The target is a bacterial protein containing a polymerase beta nucleotidyltransferase domain, and the sequence here may represent just that domain. The binding site spans its N-terminal tail, the helix that follows, and a strand and loop near the C-terminus. The binder is a nanobody, numbered sequentially along its chain. Every structure and outcome discussed here is computed, not measured.

Target sequence: MFLTKEKVQILNAVFARISKDDCIVFLFGSHATGETVRGSDVDIGILSRSAISAKDFVEIEEDVNNNTAGLKKIDLVDFSTVSKKIRQEALKEIKIWHEGKNCRGLLRNLKRA

Starting nanobody: QVQLVESGGGSVQAGGSLRLSCVASGDTDRVYVVGWFRQAPGKEREGVAALYLISGRTYYADSVKGRFTVSLDNAKNTVYLQMNSLKPEDTALYYCAASNRNSDKFFEDTDDNYWGQGTQVTVSA

Predicted starting complex, target first:
């Protein structure tokens, strides 16, 4: 199957407020490792070259969760502002959904910081 | 790895229609752009149609605008090219292509594309 409607919907919600060239969007947590349980939240990370305003972040989160018909909640995390502890654990296993053209090396630099 | 298999080519008189199909298999969930290219004898391969899977936007070569339509049936893993009002100048080997890069340069940056084998379209006067 090509991109699912859910994946397209999430990416479009992000790109409505953040340039696709300037961000990375990735799956992490149990859905990235394949160790899902029924009702597990879907953990989506965003890493942007520019700071994401609180308003933009809330609007993205609302858009991704307002259109779900599923039983799962989408947990959105801004990886430009997470603690080192959360970053180190979460970035052990991820699935990159989108990497913007201006983001080369951005994820690698985050892992090293 | 993505594999692409085209079908639906053939011979048709000018003004006719054909629908090309491209069945995809493998890691298709990492494909962000699908589309069609063509190559006439003695010419360079050129982009014909592109479908950007995240935005849903379509792009067409000027020579085919209004006559060709690219589409996707995700349940069947199949990309289509509907070709209407065909002209002899549309005669070419048509290739399905896919990219795992979400880039606005699908027609220009072809080095990393996955390609089908091609299907021949011949339009007689």
């Amino acid at each position: 199957m090509f991109l699912t409607k859910e994946k397209v919907q999430i990416l479009n919600a992000v790109f409505a407020r953040i340039s696709k060239d300037d961000c990375i969007v990735f799956l992490f947590g149990s859905h990235a490792t394949g160790e899902t349980v029924r009702g597990s939240d879907v953990d989506i990370g965003i890493l942007s070259r520019s700071a994401i305003s609180a308003k933009d972040f809330v609007e993205i989160e609302e858009d991704v969760n307002n259109n779900t018909a599923g039983l799962k909640k989408i947990d959105l995390v801004d990886f430009s502002t997470v603690s080192k502890k959360i970053r180190q654990e979460a970035l052990k296993e991820i699935k990159i959904w989108h990497e913007g053209k201006n983001c080369r090396g951005l994820l690698r630099n985050l892992k090293r910081a | 790895q993505v594999q692409l298999v085209e079908s639906g080519g053939g011979s048709v008189q000018a003004g006719g229609s054909l629908r090309l199909s491209c069945v995809a298999s493998g890691d298709t969930d990492r494909v962000y752009v699908v589309g069609w290219f063509r190559q006439a004898p003695g010419k360079e391969r050129e982009g014909v149609a592109a479908l950007y899977l995240i935005s849903g936007r379509t792009y067409y070569a000027d020579s085919v605008k209004g006559r060709f339509t690219v589409s996707l049936d995700n349940a069947k893993n199949t990309v289509y090219l509907q070709m209407n009002s065909l002209k002899p100048e549309d005669t070419a080997l048509y290739y399905c292509a896919a990219s795992n890069r979400n880039s606005d340069k699908f027609f220009e940056d072809t080095d990393d594309n996955y390609w089908g084998q091609g299907t021949q379209v011949t339009v007689s006067a």

At the outset, the nanobody's Ala24, Thr28, Val31, Val34, Leu53, Leu72, Asn74 and Val79 surround target Phe2. Its Ile54 lies against the target helix, and its Asp104 forms a salt bridge with target Lys20. Each mutant is compared with the parent sequence, meaning the best design up to that point.

## Positions 31, 54 and 55

Would V31I + I54L + S55D be a step backward for this binder?

Prediction: No, more like standing still, so the parent sequence stays. In CDR1, Ile31 packs against target Phe2 as valine does. In CDR2, Leu54 keeps the contacts with target Leu3, Leu11, Asn12 and Phe15 and adds Val8, while Asp55 loses serine's faint touch on Asn12. The hydrophobic character is preserved, which may explain the tie.

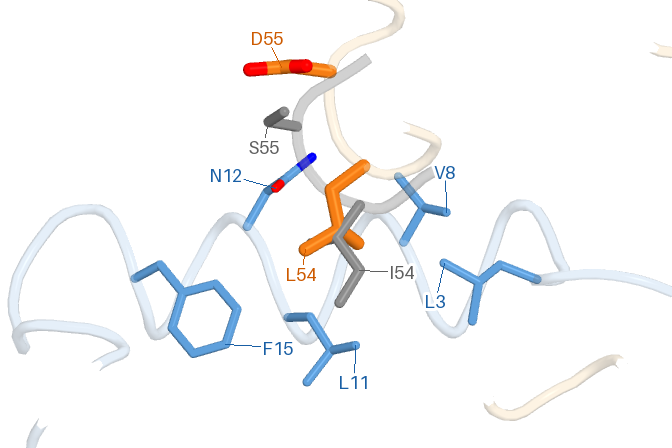
I54L and S55D near target Leu3, Val8, Leu11, Asn12 and Phe15, with old side chains gray, new ones orange and target residues blue. Dashes in these pictures mark polar contacts in a single prediction; a bond that most other predictions lack is treated as absent in the text.

## Positions 34, 54 and 104

Could V34P + I54S + D104E give the binder a tighter hold on the target?

Prediction: No, a looser hold, and no reliable pose emerges. Proline could distort the backbone where CDR1's Val34 meets target Phe2, and serine removes a greasy contact with the helix. CDR3's Glu104 keeps its charge, but no single substitution can be blamed.

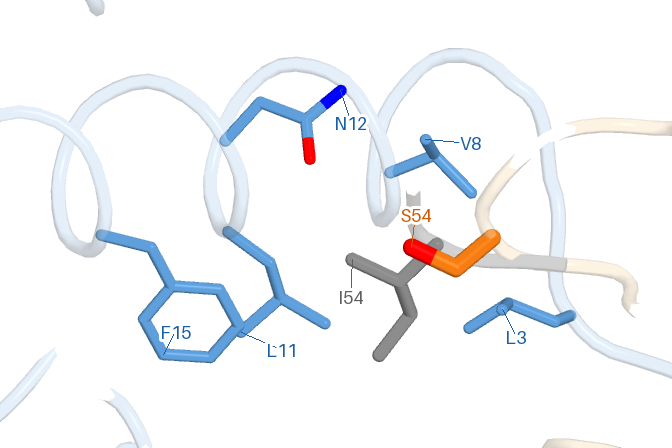
I54S near target Leu3, Val8, Leu11, Asn12 and Phe15.

## Positions 32 and 102

Claim: the Y32E + N102Y mutant and the parent sequence bind about equally. True or false?

Prediction: False; the mutant binds better and becomes the parent sequence. In CDR1, Tyr32 packs on target Leu3 and hydrogen-bonds to the Trp97 backbone; Glu32 instead bonds to His98 and the Glu99 backbone. In CDR3, Asn102 only grazes the target, whereas Tyr102 lies against Lys20 and His98 and makes backbone hydrogen bonds with Glu99 and Lys101.

The pose shifts: binder Asp29 pairs with target Lys95, Asp104 pairs with Lys101, and Ile54 lets go of Leu3 and Asn12. Engaging the target's strand and loop probably outweighs the losses, though the two substitutions cannot be separated.

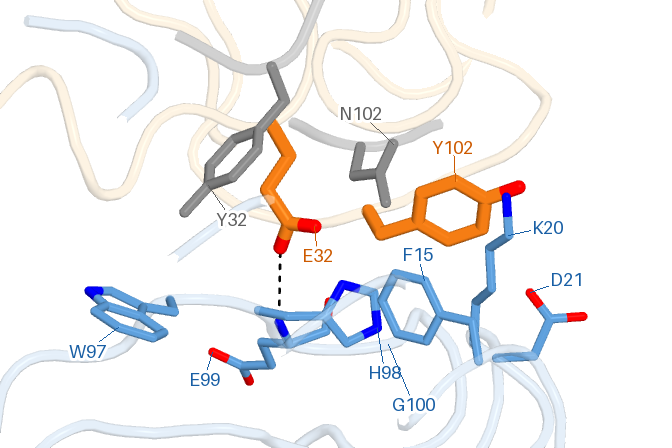
N102Y and Y32E near target Phe15, Lys20, Asp21, Trp97, His98, Glu99 and Gly100.

## Position 100

Would N100S set this binder back?

Prediction: No, it is a step forward, and the mutant becomes the parent sequence. Neither side chain at this CDR3 position touches the target steadily, but neighboring Arg101 gains packing on target Gly100. Perhaps the smaller serine lets the loop settle.

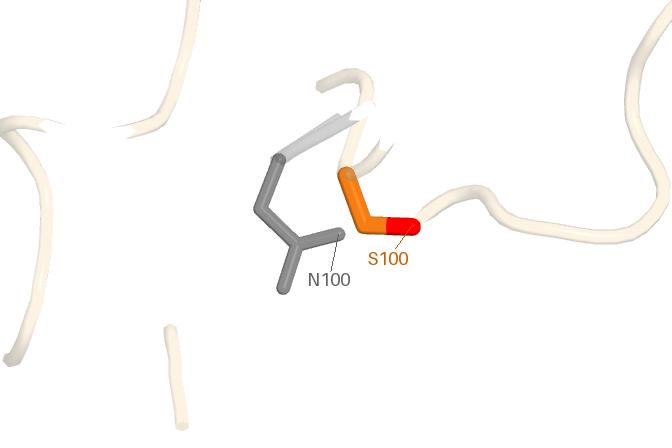
N100S, with no target residue close enough to draw.

## Positions 32, 54 and 101

Could E32R + I54D + R101Q tighten the hold?

Prediction: No, the hold is far looser, with no credible pose. The substitutions reverse the charge facing target His98, put a charge where Ile54 meets target Val8 and Leu11, and remove CDR3's salt bridge to target Glu99. Any of these could be costly.

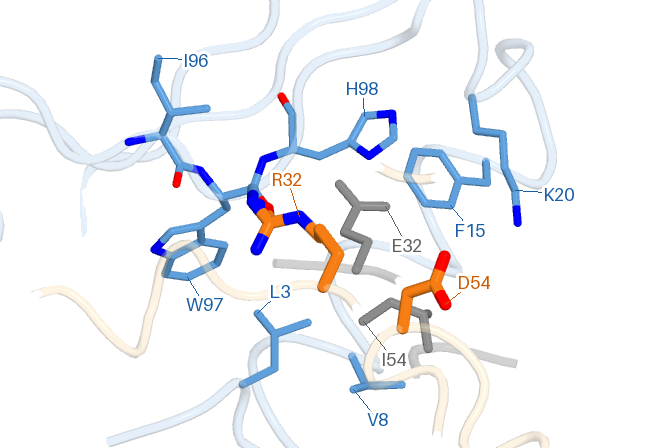
E32R and I54D near target Leu3, Val8, Phe15, Lys20, Ile96, Trp97 and His98.

## Positions 57 and 111

Claim: R57K + D111E leaves binding about the same. True or false?

Prediction: True, and the parent sequence stays. CDR2 position 57 makes no lasting contact either way, and CDR3's longer Glu111 just brushes target Arg104. Both substitutions conserve charge outside the main interface.

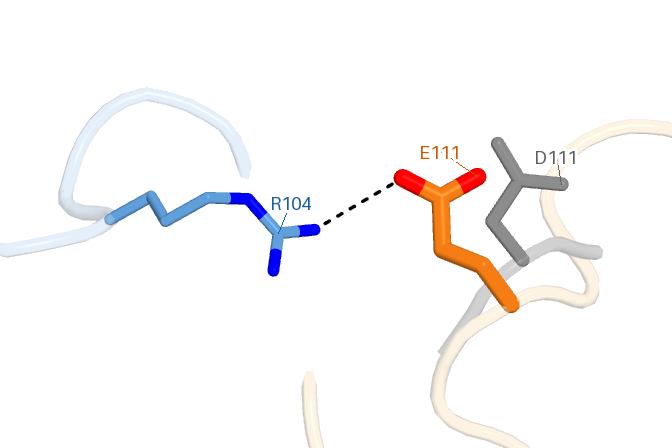
D111E near target Arg104.

## Position 110

Would T110E be a step backward?

Prediction: Yes, binding worsens. This CDR3 position has no steady target contact before or after. Elsewhere, binder Ile54 trades target Val8 for Leu3 and Phe15, and Asn74 trades packing on Met1 and Leu3 for Phe2. These exchanges offer no clear explanation.

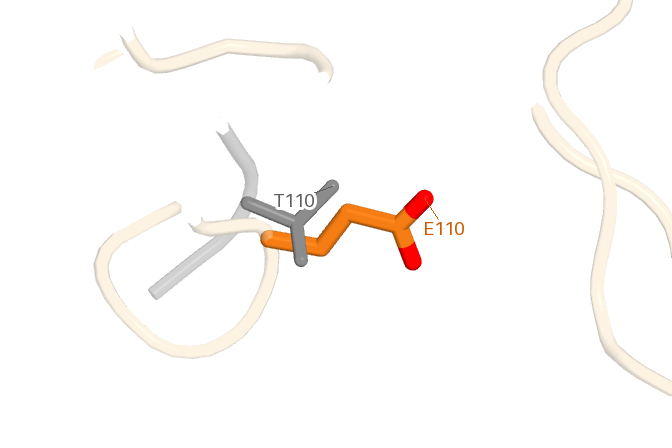
T110E, with the old binder laid onto the new pose and no target residue within drawing range.

## Positions 104 and 112

Could D104R + D112G strengthen the binder's grip?

Prediction: No, the grip is much weaker. In the parent sequence, these CDR3 aspartates pair with target Lys101 and Arg104. Both salt bridges vanish, and binder Arg101 loses its bridge to target Glu99. The new arginine finds target Asp21, apparently too little compensation for leaving that basic loop.

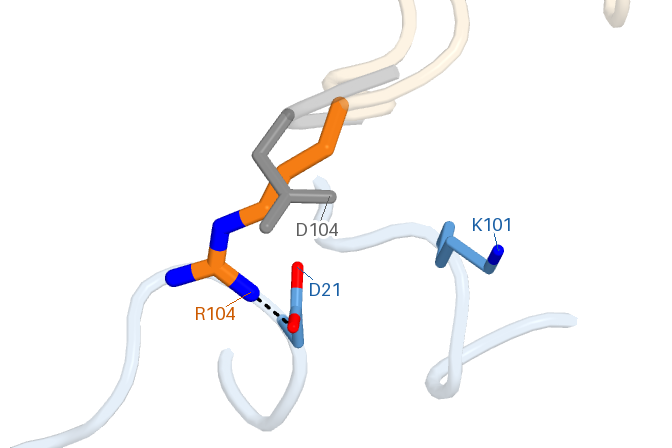
D104R near target Asp21 and Lys101.

## Positions 53 and 102

Claim: the L53Y + Y102F mutant binds about as well as the parent sequence. True or false?

Prediction: False; it binds far worse and yields no trustworthy pose. CDR2's Leu53 fits against target Phe2 and Leu3, where tyrosine may be too bulky. Phe102 keeps the ring that rests on target Lys20 and His98, making crowding at 53 the likelier cause, although the lost hydroxyl could matter.

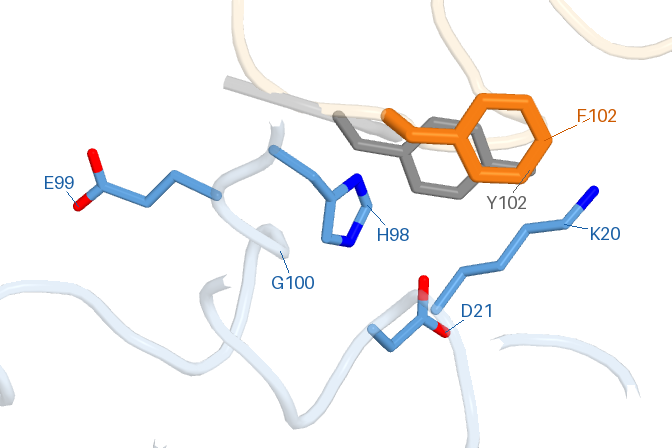
Y102F, laid onto the earlier pose, near target Lys20, Asp21, His98, Glu99 and Gly100.

## Position 111

Would D111E alone be a step backward?

Prediction: No, the binder holds its ground, and the parent sequence is retained. Asp111 makes no steady contact, while glutamate reaches target Arg104 to form a salt bridge. An exposed ion pair may earn little, since water already satisfies both charges.

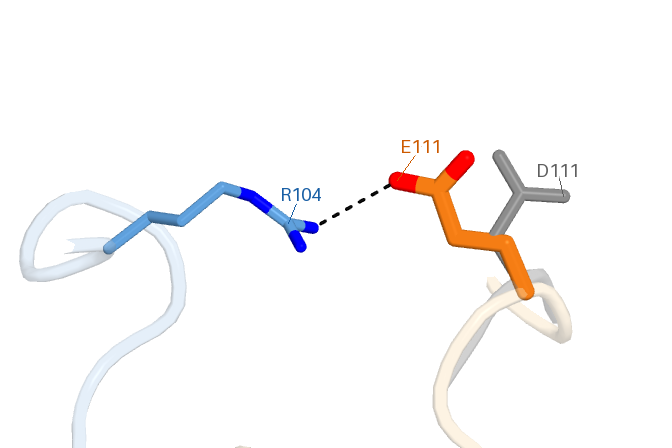
D111E beside target Arg104.

## Positions 57, 108 and 109

Could R57K + E108D + D109R give a tighter hold?

Prediction: No, a looser one. None of the original residues touches the target steadily, but CDR3's new Arg109 sits near target Arg104, and binder Arg30 loses a salt bridge to target Glu99. With the other two substitutions conserving charge, repulsion is a plausible explanation.

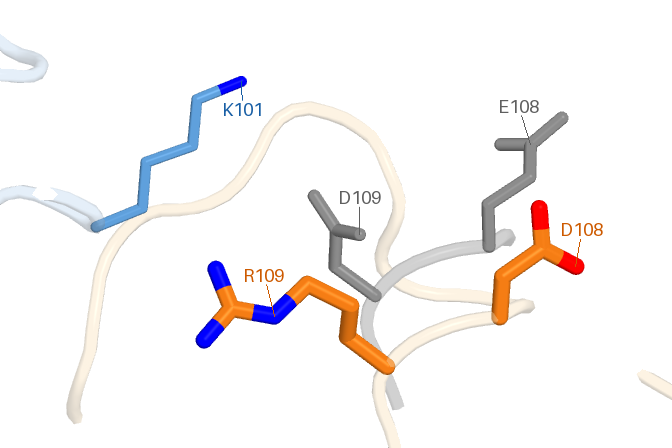
D109R and E108D near target Lys101.

## Position 53

Claim: L53V makes little difference to binding. True or false?

Prediction: False; the mutant binds worse. Valine still touches target Phe2 and Leu3, but binder Val79 loses Phe2 and Ile54 loses target Val8. The shorter side chain seems to fill this pocket less well, unsettling its neighbors.

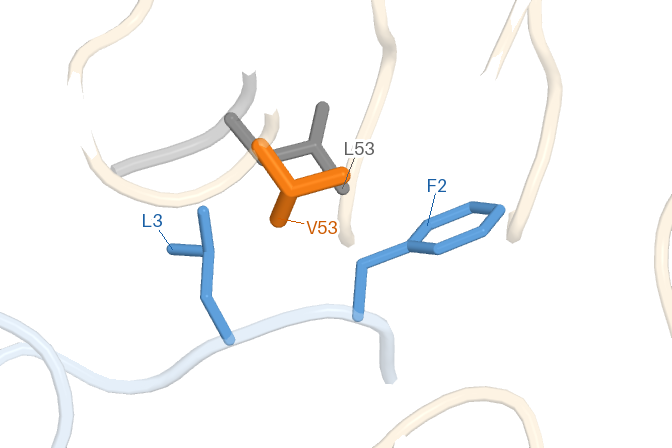
L53V near target Phe2 and Leu3.

## Positions 34, 54 and 102

Would V34L + I54D + Y102Q cost the binder ground?

Prediction: Yes, a great deal, and no dependable pose is found. Leucine may crowd target Phe2, aspartate again faces the hydrophobic helix, and glutamine removes the ring from target Lys20 and His98. Their individual costs remain unknown.

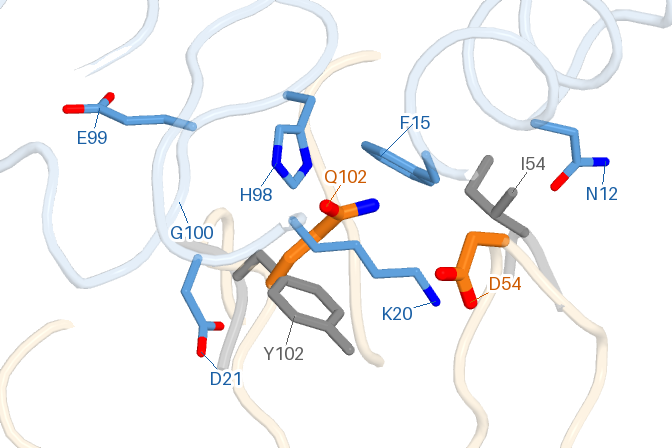
I54D and Y102Q, laid onto the earlier pose, near target Asn12, Phe15, Lys20, Asp21, His98, Glu99 and Gly100.

## Positions 33, 105 and 112

Could V33T + K105D + D112Y give the binder a firmer hold?

Prediction: Yes, a firmer hold, and this mutant becomes the parent sequence. None of the new side chains, in CDR1 or CDR3, contacts the target steadily. Tyr112 even gives up the salt bridge to target Arg104, and binder Arg30 loses its bridge to Glu99. However, binder Asp29 regains a backbone bond to target Met1, Tyr52 packs on Lys20, and Tyr102 bonds through its backbone to Arg104.

The benefit appears indirect and belongs to the group. Since Asp112 can be spared here, the earlier double mutant may have suffered mainly from D104R.

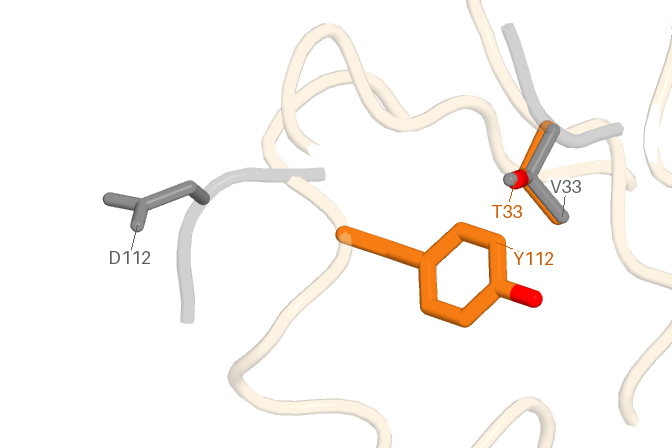
D112Y and V33T, with the old binder laid onto the new pose and no target residue near enough to draw.

## Positions 29 and 53

Claim: D29I + L53V and the parent sequence bind about equally. True or false?

Prediction: False; the mutant is the weaker binder. CDR1's Ile29 keeps its backbone bonds and packs on target Leu3, Lys7 and Trp97, but forfeits the Lys95 salt bridge. Binder Val34 and Val79 both lose target Phe2. L53V is already unfavorable alone, so the effect of D29I is uncertain.

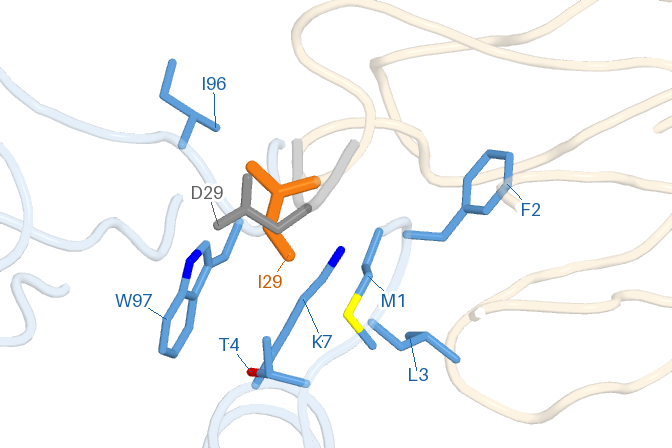
D29I near target Met1, Phe2, Leu3, Thr4, Lys7, Ile96 and Trp97.

## Positions 28 and 31

Would T28M + V31Y be a step backward?

Prediction: Yes, a large one, leaving no convincing pose. Both CDR1 residues line the pocket for target Phe2, and Thr28 also hydrogen-bonds to the Met1 backbone. The larger replacements probably overfill that space, and methionine lacks threonine's hydroxyl.

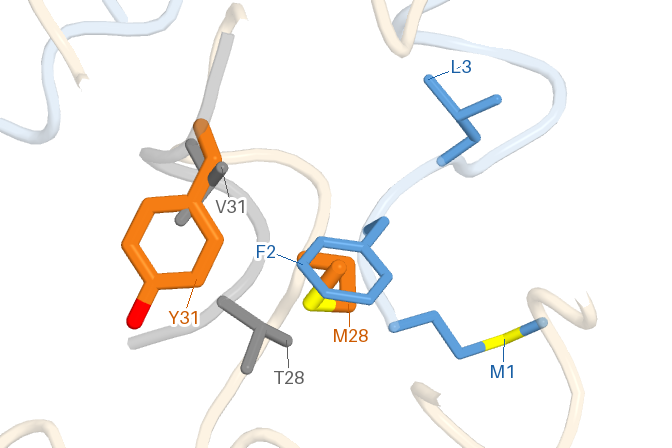
T28M and V31Y, laid onto the earlier pose, near target Met1, Phe2 and Leu3.

## Position 54

Could I54L alone improve the hold?

Prediction: No, the hold loosens. Leucine keeps target Val8 and Leu11 and adds Phe15, and CDR1 gains polar contacts, while binder Tyr52 loses target Lys20. The contacts do not readily explain the decline. The earlier tie involving I54L had a different parent sequence and two accompanying substitutions.

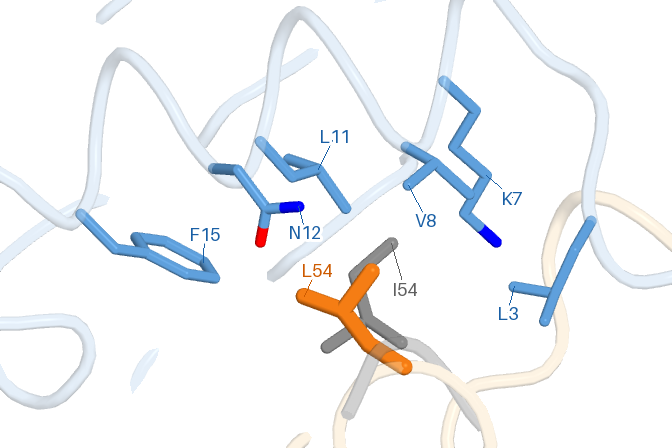
I54L near target Leu3, Lys7, Val8, Leu11, Asn12 and Phe15.

## Positions 27, 29 and 102

Claim: D27Y + D29F + Y102A leaves binding roughly unchanged. True or false?

Prediction: False; binding is far worse, and the pose cannot be placed with confidence. CDR1 loses both acids near target Lys95, where Asp27 grazes and Asp29 forms a salt bridge. Alanine also strips the ring from target Lys20 and His98, so two separate patches probably suffer together.

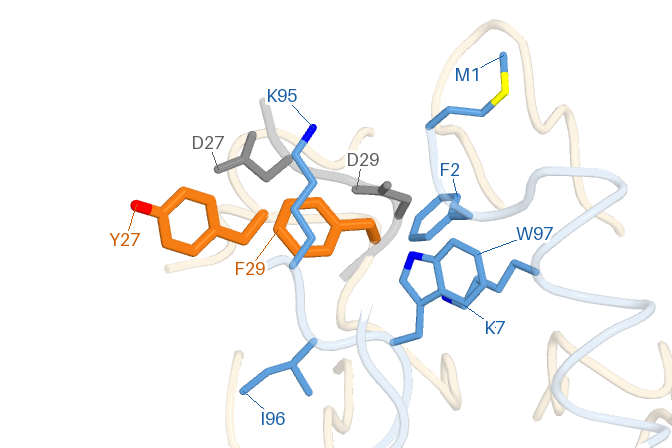
D29F and D27Y near target Met1, Phe2, Lys7, Lys95, Ile96 and Trp97.

## What the target asks of a binder

The best design carries Y32E + V33T + N100S + N102Y + K105D + D112Y. It is predicted to bind far better than the starting nanobody, with moderate confidence in the modelled interface.

Final nanobody: QVQLVESGGGSVQAGGSLRLSCVASGDTDRVETVGWFRQAPGKEREGVAALYLISGRTYYADSVKGRFTVSLDNAKNTVYLQMNSLKPEDTALYYCAASSRYSDDFFEDTDYNYWGQGTQVTVSA

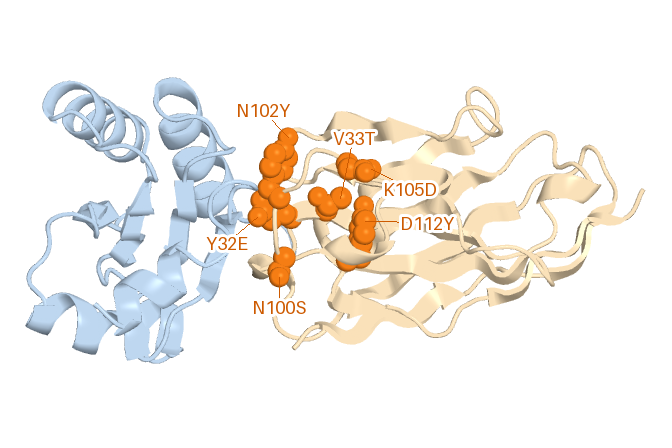
The final complex, with the target pale blue, the binder pale orange and side chains that differ from the start as orange spheres.

The predictions favor a snug pocket around target Phe2, built from binder Thr28, Val31, Val34 and Leu53 with framework Ala24, Leu72 and Val79, while Asn74 hydrogen-bonds to the target's tail. Against target Val8 and Leu11, they favor a hydrophobic residue at binder position 54, preferably isoleucine.

Around target His98, they favor the binder's Glu32 and Tyr102 together, one offering hydrogen bonds and the other a ring that also covers Lys20. Acids at binder positions 29 and 104 complement target Lys95 and Lys101. Behind the contacts, a small serine at binder position 100 helps, as does the combination of Thr33, Asp105 and Tyr112.

The predictions discourage shortening Leu53 or adding Glu110. On the weaker evidence of combined substitutions, they also discourage bulky residues in the Phe2 pocket, polar residues at 54, replacing Tyr102, and new positive charges near the target's Lys101 and Arg104.